Mutating a nanobody against an Hpt protein

The target is an Hpt protein from Desulfovibrionaceae, possibly a single domain of it: MDSELIKIVEKHLLDKVGLPSEKLVDFLKETSIHLKGLMDALDEGIDEGQFEVVVSSAHTLKGSLVNLGLDELSKIAGNIETAAFSTSPLYLSCYFMRLRKMLISLLDYADKK

Starting nanobody, numbered sequentially along the chain: EVQLVESGGGLVQPGGSLRLSCAASGFTSTEFYVIGWVRRAPGKGEELVARLLPVLGKTSYADSVKGRFTISADISKNTAYLQMNSLRVEDTAVYYCARSHFLLGDSIDYFDYWGQGTLVTVSS

The two are predicted to dock like this:
Amino acid sequence: MDSELIKIVEKHLLDKVGLPSEKLVDFLKETSIHLKGLMDALDEGIDEGQFEVVVSSAHTLKGSLVNLGLDELSKIAGNIETAAFSTSPLYLSCYFMRLRKMLISLLDYADKK
Amino acid sequence: EVQLVESGGGLVQPGGSLRLSCAASGFTSTEFYVIGWVRRAPGKGEELVARLLPVLGKTSYADSVKGRFTISADISKNTAYLQMNSLRVEDTAVYYCARSHFLLGDSIDYFDYWGQGTLVTVSS
Repeated sequence: MDSELIKIVEKHLLDKVGLPSEKLVDFLKETSIHLKGLMDALDEGIDEGQFEVVVSSAHTLKGSLVNLGLDELSKIAGNIETAAFSTSPLYLSCYFMRLRKMLISLLDYADKK
Repeated sequence: EVQLVESGGGLVQPGGSLRLSCAASGFTSTEFYVIGWVRRAPGKGEELVARLLPVLGKTSYADSVKGRFTISADISKNTAYLQMNSLRVEDTAVYYCARSHFLLGDSIDYFDYWGQGTLVTVSS
């Protein structure tokens, strides 16, 4: 699934978004950095009980994943966003860890040299 | 240091034209962003007037300005423009250049970087 995630995103960017193929690598590198920053903020927010950080990071992540064609993963981010004040940190961490696992190939993309 | 600086505002009669400029500096990404012009009229909220996705050349406009305003960019100068033609009294506002962090889509509501604004007054 991880290598297939990159192919799904590439197809979406080329076919639905219209990104020129020569821009794919640079765009995915910037995407990797952006998503990693959001995931780090979300992790910190959950761990430290910073509910406004959890909401804002999850909201931005939700939108970013939609733009990448990852609607099912975006729903997980949406669940974190809507449950931030009403769900225990344990459940938020479970959603986060599932999301991180499913996104790992994108998150590590900029580190592939 | 990240900065957006608007210029080109002023006083103009109805039916006239102005061109606003937005000079960007200090940004590491030069192509994977959204840039927009947002205006705030006296006593009113913010209105996204125009936006551009430079990597795609895609533009969009508020209905109130379609056919009269044109957003463009010169990537080599890190500068965006708003050409405003057939100006109306209702176009009187402070115009802000704004830029998103990233995204090809619905993050337009969350501009991360803002200029200080330039005043456009359309009056007889």

All structures and binding outcomes here are computed by a model that scores the interface, and none is measured.

The first mutant combines E31I in the binder's CDR1 with K58R in CDR2, and computed binding goes down. One mutation replaces an acid with a branched hydrophobic side chain, while the other keeps a positive charge. Neither the starting nanobody nor the mutant is placed reliably on the target, so contacts cannot explain the decline. The starting sequence remains the working design.

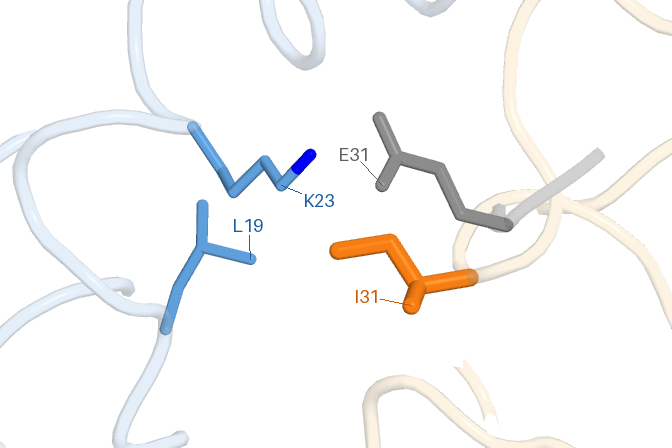
Binder mutation E31I near target L19 and K23, with the old side chain in gray, the new one in orange and target residues in blue. The close-ups each come from a single predicted structure, whose polar contacts are dashed; a bond that most other predictions lack is treated as absent in the text.

F32L, in CDR1, is predicted to bind more weakly than the working design. Leucine keeps the position hydrophobic but gives up the broad, flat face of the ring. That surface may matter, although the docking is too uncertain in both versions to show how.

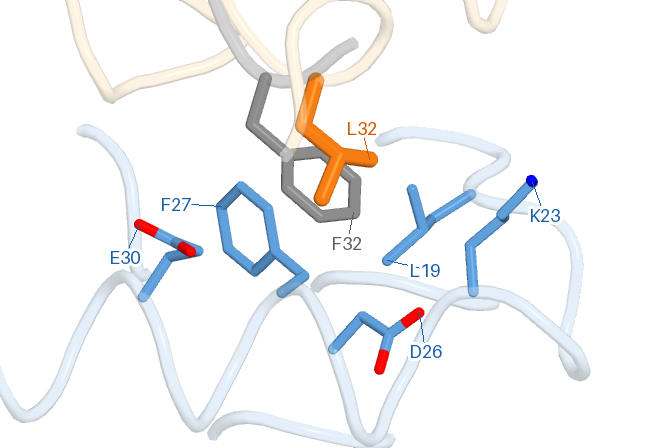
Binder mutation F32L with target L19, K23, D26, F27 and E30.

With F102L in CDR3, computed binding stays about level. The mutant does have a defined pose, in which the leucine rests against target F27 and S64. There is no dependable placement of the phenylalanine to compare it with, and the mutation is not kept.

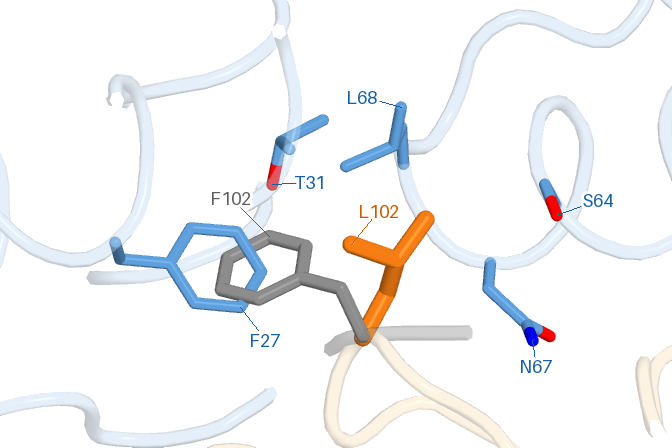
Binder mutation F102L, with the old binder laid onto the new pose, among target F27, T31, S64, N67 and L68.

The CDR1 mutant E31Y comes out behind in the prediction. Tyrosine removes a negative charge and adds a bulky ring, and either could be responsible. With no trustworthy pose before or after, the loss cannot be traced to a contact.

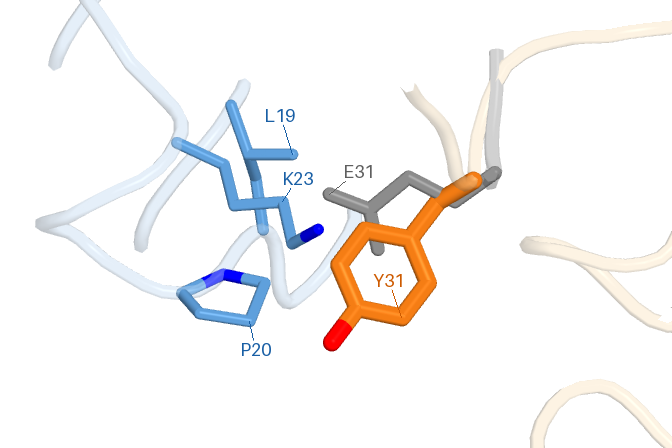
Binder mutation E31Y, with the old binder laid onto the new pose, near target L19, P20 and K23.

S29H, also in CDR1, leaves the prediction essentially unchanged. A small hydroxyl side chain gives way to a larger imidazole, but the model still finds no convincing way to seat the nanobody. The working design keeps its serine.

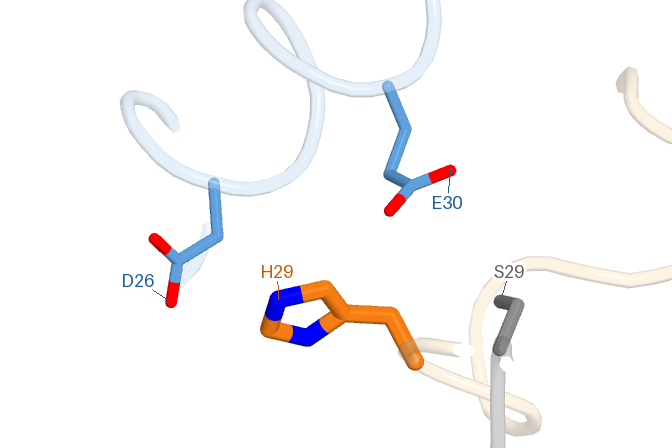
Binder mutation S29H beside target D26 and E30.

Pairing L53I in CDR2 with L103Y in CDR3 makes computed binding go up. The nanobody now takes a defined pose, with binder Y103 lying against target G63 and N67, while binder I53 makes no lasting contact with the target. A glycine in a helix leaves a shallow patch that a flat ring can cover, so the tyrosine is a plausible contributor. An indirect effect of the isoleucine is also possible, and this mutant does not separate the two. Both mutations enter the working design.

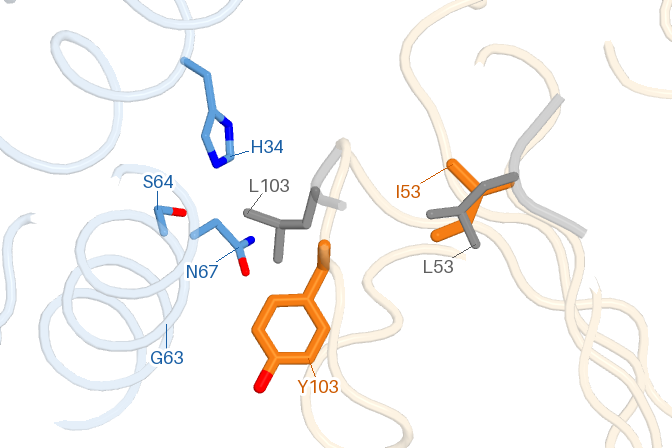
Binder mutations L103Y and L53I, with target H34, G63, S64 and N67.

F32E in CDR1 together with H101D in CDR3 is far inferior by the score. In the working design, binder F32 sits against target K23, D26, F27 and E30, and binder H101 touches target H34. The mutant has no reliable pose. Replacing both rings with carboxylates probably costs packing surface and brings negative charge toward the acidic D26 and E30 of the target, though each mutation's share is unknown.

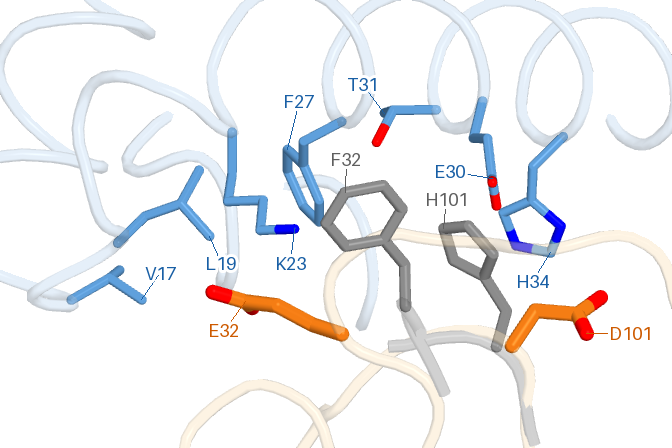
Binder mutations F32E and H101D, laid onto the earlier design's pose, with target residues including K23, F27, E30 and H34.

Computed binding drops sharply with Y103R in CDR3. The tyrosine covers target G63 and N67, whereas with arginine the model can no longer place the nanobody with confidence. A flexible, charged side chain seems a poor substitute for a ring on this uncharged patch of helix.

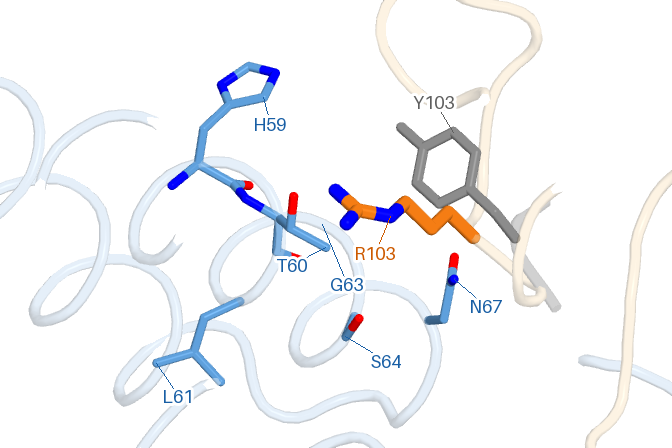
Binder mutation Y103R, laid onto the earlier design's pose, with target residues including H59, G63, S64 and N67.

A mutant carrying E31W in CDR1 and F102I in CDR3 falls far behind in the prediction. Binder E31 lies against target K23 and forms a salt bridge with it, despite the like charge of target D26 nearby. Binder F102 contacts target V17 and F27, and has a backbone hydrogen bond to target N67. After the mutations, the pose is uncertain. Tryptophan cannot form the salt bridge, and a beta-branched isoleucine may disturb the CDR3 backbone, so either could contribute.

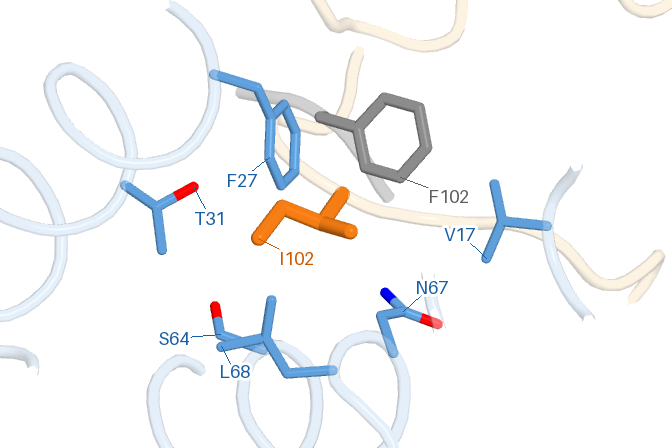
Binder mutation F102I among target V17, F27, T31, S64, N67 and L68.

K58W in CDR2 is predicted to bind more weakly. The lysine only grazes target V17, and the tryptophan mutant has no dependable placement. So slight a contact does little to explain the result, but a large hydrophobic side chain near that valine brings no computed benefit.

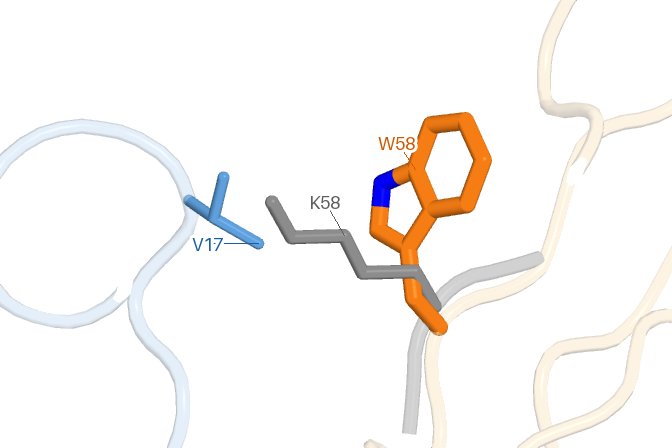
Binder mutation K58W, laid onto the earlier design's pose, near target V17.

S29G in CDR1 sends computed binding up by a large margin. The serine donates a hydrogen bond to target E30. Glycine has no steady contact of its own, and the neighboring binder T30 now bonds to that glutamate instead. CDR3 adjusts too: binder F102 leaves target V17 and gains target E30 and T31, while binder Y103 loses its contact with target N67. Glycine permits backbone shapes that other residues resist, so the gain may come from CDR1 relaxing and letting the interface reseat. S29G joins the working design.

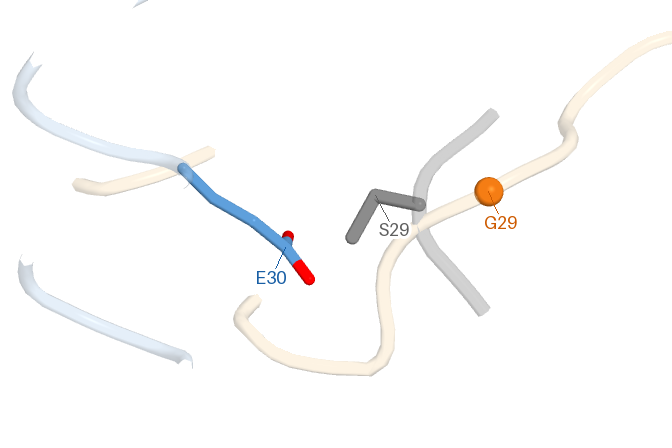
Binder mutation S29G next to target E30.

The CDR2 mutant L56Y is much inferior by the score. Leucine makes a hydrophobic contact with L19 in a loop of the target, and with tyrosine the docking becomes unreliable. The longer, rigid ring and its polar tip probably fit that loop less well than a compact aliphatic group does.

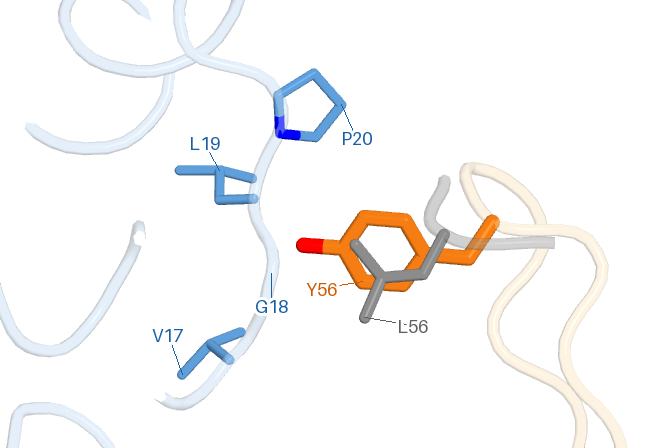
Binder mutation L56Y beside target V17, G18, L19 and P20.

With G29L in CDR1, the nanobody is predicted to bind much more weakly. The glycine has no persistent target contact to lose, yet the mutant no longer settles into a clear pose. This suggests that the position acts through the shape of the loop, which leucine could alter by its bulk or its narrower range of backbone angles.

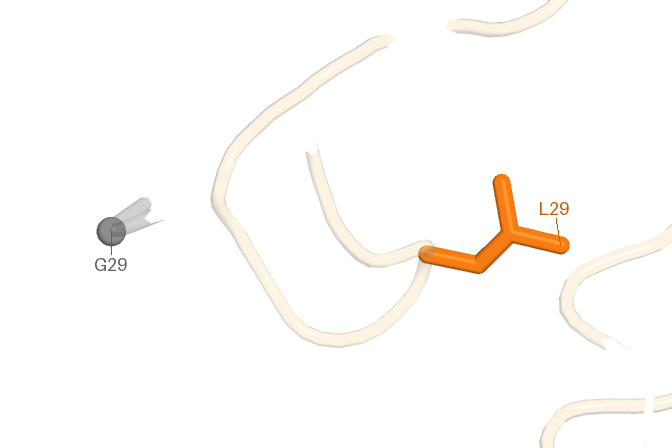
Binder mutation G29L, laid onto the earlier design's pose, with no target residue close enough to be drawn.

Making G29R and F32Y together in CDR1 takes computed binding down steeply. Binder R29 forms salt bridges with target D26 and E30 and leans on the latter. Binder Y32 keeps the ring's contacts with target D26, F27 and E30 and adds a hydrogen bond to that aspartate, but loses target L19 and K23. Binder E31 and V55 also stop packing against target K23, and binder T30 loses its hydrogen bond to target E30. Elsewhere, binder V55, L56 and Y103 gain contacts with target L19, V17 and N67, respectively. The new polar bonds apparently fail to make up for what is lost, notably around target K23, although neither mutation can be blamed alone.

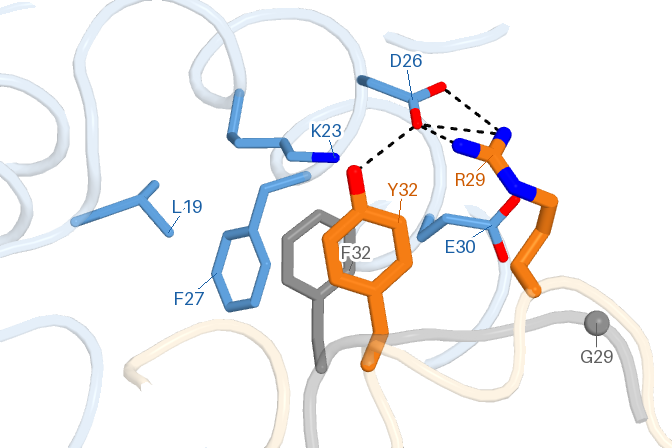
Binder mutations F32Y and G29R with target L19, K23, D26, F27 and E30.

F102L in CDR3, now made on the current working design, is predicted to bind more tightly. Leucine retains the contacts with target E30 and H34 and the backbone hydrogen bond to target N67, giving up target T31. Around it, binder L104 reaches target F27, binder L56 reaches target P20, and binder Y103 moves from target G63 to N67. The smaller side chain may let its neighbors settle closer. The same mutation is neutral in the starting sequence, so its benefit appears to depend on the mutations acquired since. It is carried forward.

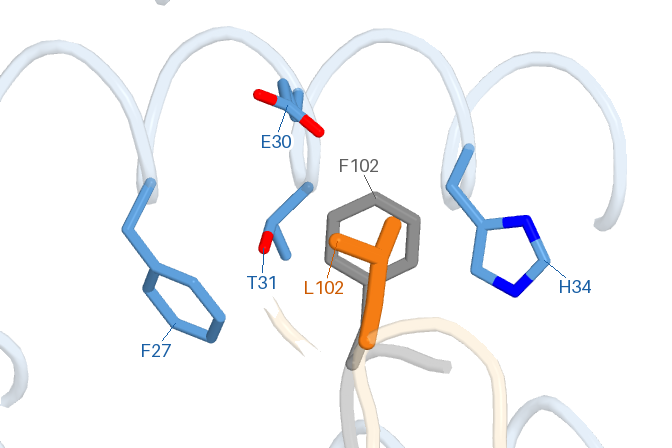
Binder mutation F102L with target F27, E30, T31 and H34.

E31G in CDR1 comes out far behind in the prediction. Glycine loses both the packing and the salt bridge with target K23. Binder L56 also slips off target P20, while binder L102 picks up target F27. Removing the acid should relieve any repulsion from target D26, so the pairing with the lysine seems to be worth considerably more. That reading agrees with the declines in the mutants carrying isoleucine, tyrosine or tryptophan here.

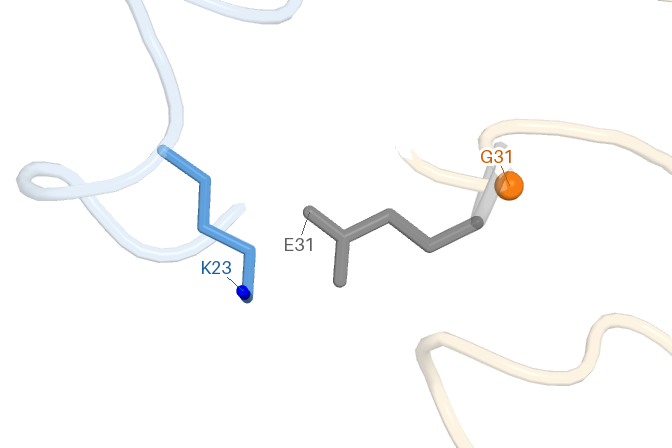
Binder mutation E31G next to target K23.

For H101F in CDR3, computed binding goes down a long way. Histidine touches only target H34, whereas phenylalanine spreads over target F27, E30, T31 and H34 and makes a backbone hydrogen bond to target N67. Binder L102 gains target F27, and binder V55 gains target L19. CDR1 shifts as well: the hydrogen bond to target E30 passes from binder T30 to T28, binder E31 moves away from target D26, and binder F32 loses target L19. The contacts do not clearly explain so large a drop, though the bigger ring may push CDR1 out of a more favorable position. The histidine stays.

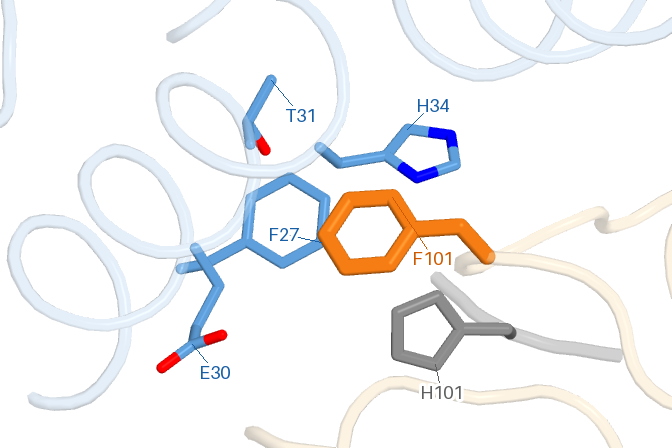
Binder mutation H101F with target F27, E30, T31 and H34.

The best design overall carries S29G, L53I, F102L and L103Y. It has a confidently modelled interface and is predicted to bind much more tightly than the starting nanobody.

Final sequence: EVQLVESGGGLVQPGGSLRLSCAASGFTGTEFYVIGWVRRAPGKGEELVARLIPVLGKTSYADSVKGRFTISADISKNTAYLQMNSLRVEDTAVYYCARSHLYLGDSIDYFDYWGQGTLVTVSS

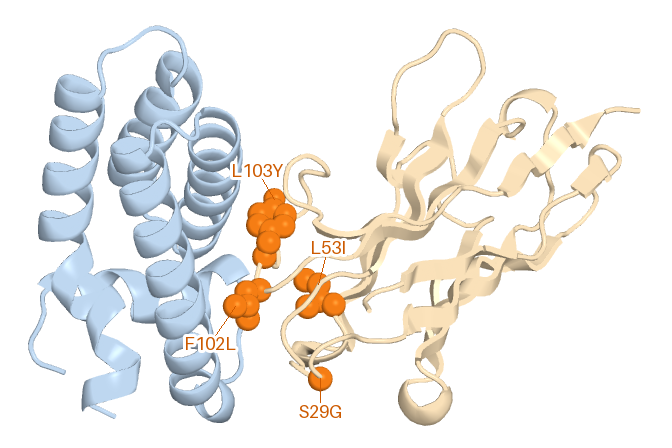
The whole final complex, with the target in pale blue, the binder in pale orange and the side chains that differ from the start as orange spheres.

Against this target, the predictions favor a CDR1 fitted to the helix face running from target K23 to E30. Binder position 31 does best as a glutamate paired with target K23, and position 32 as a phenylalanine spanning target L19, K23, D26, F27 and E30. Glycine is preferred at binder position 29, probably for loop shape, with binder T30 supplying the hydrogen bond to target E30. In CDR2, the modelled contacts are aliphatic, with binder V55 on target K23 and binder L56 on target L19 and P20.

In CDR3, the favored combination is histidine at 101 against target H34, leucine at 102 against target E30 and H34, and tyrosine at 103 against target N67. That asparagine also takes backbone hydrogen bonds from binder L102 and L104, and the latter covers target V17 and F27. Further along, binder D109 has a backbone hydrogen bond to target H59, and binder Y110 lies across target H59, K62 and G63. Binder positions 30, 55, 104, 109 and 110 are never mutated, so their roles rest on the modelled structure alone.

The predictions disfavor removing the acid at binder position 31, or placing leucine at 29 or 32, tyrosine at 56, tryptophan at 58, phenylalanine at 101, arginine at 103, or acids at 32 and 101 together. Extra salt bridges or broader packing do not by themselves raise computed binding. The model favors a binder that keeps its hold around target K23 and E30 while CDR3 stays seated against target H34 and N67.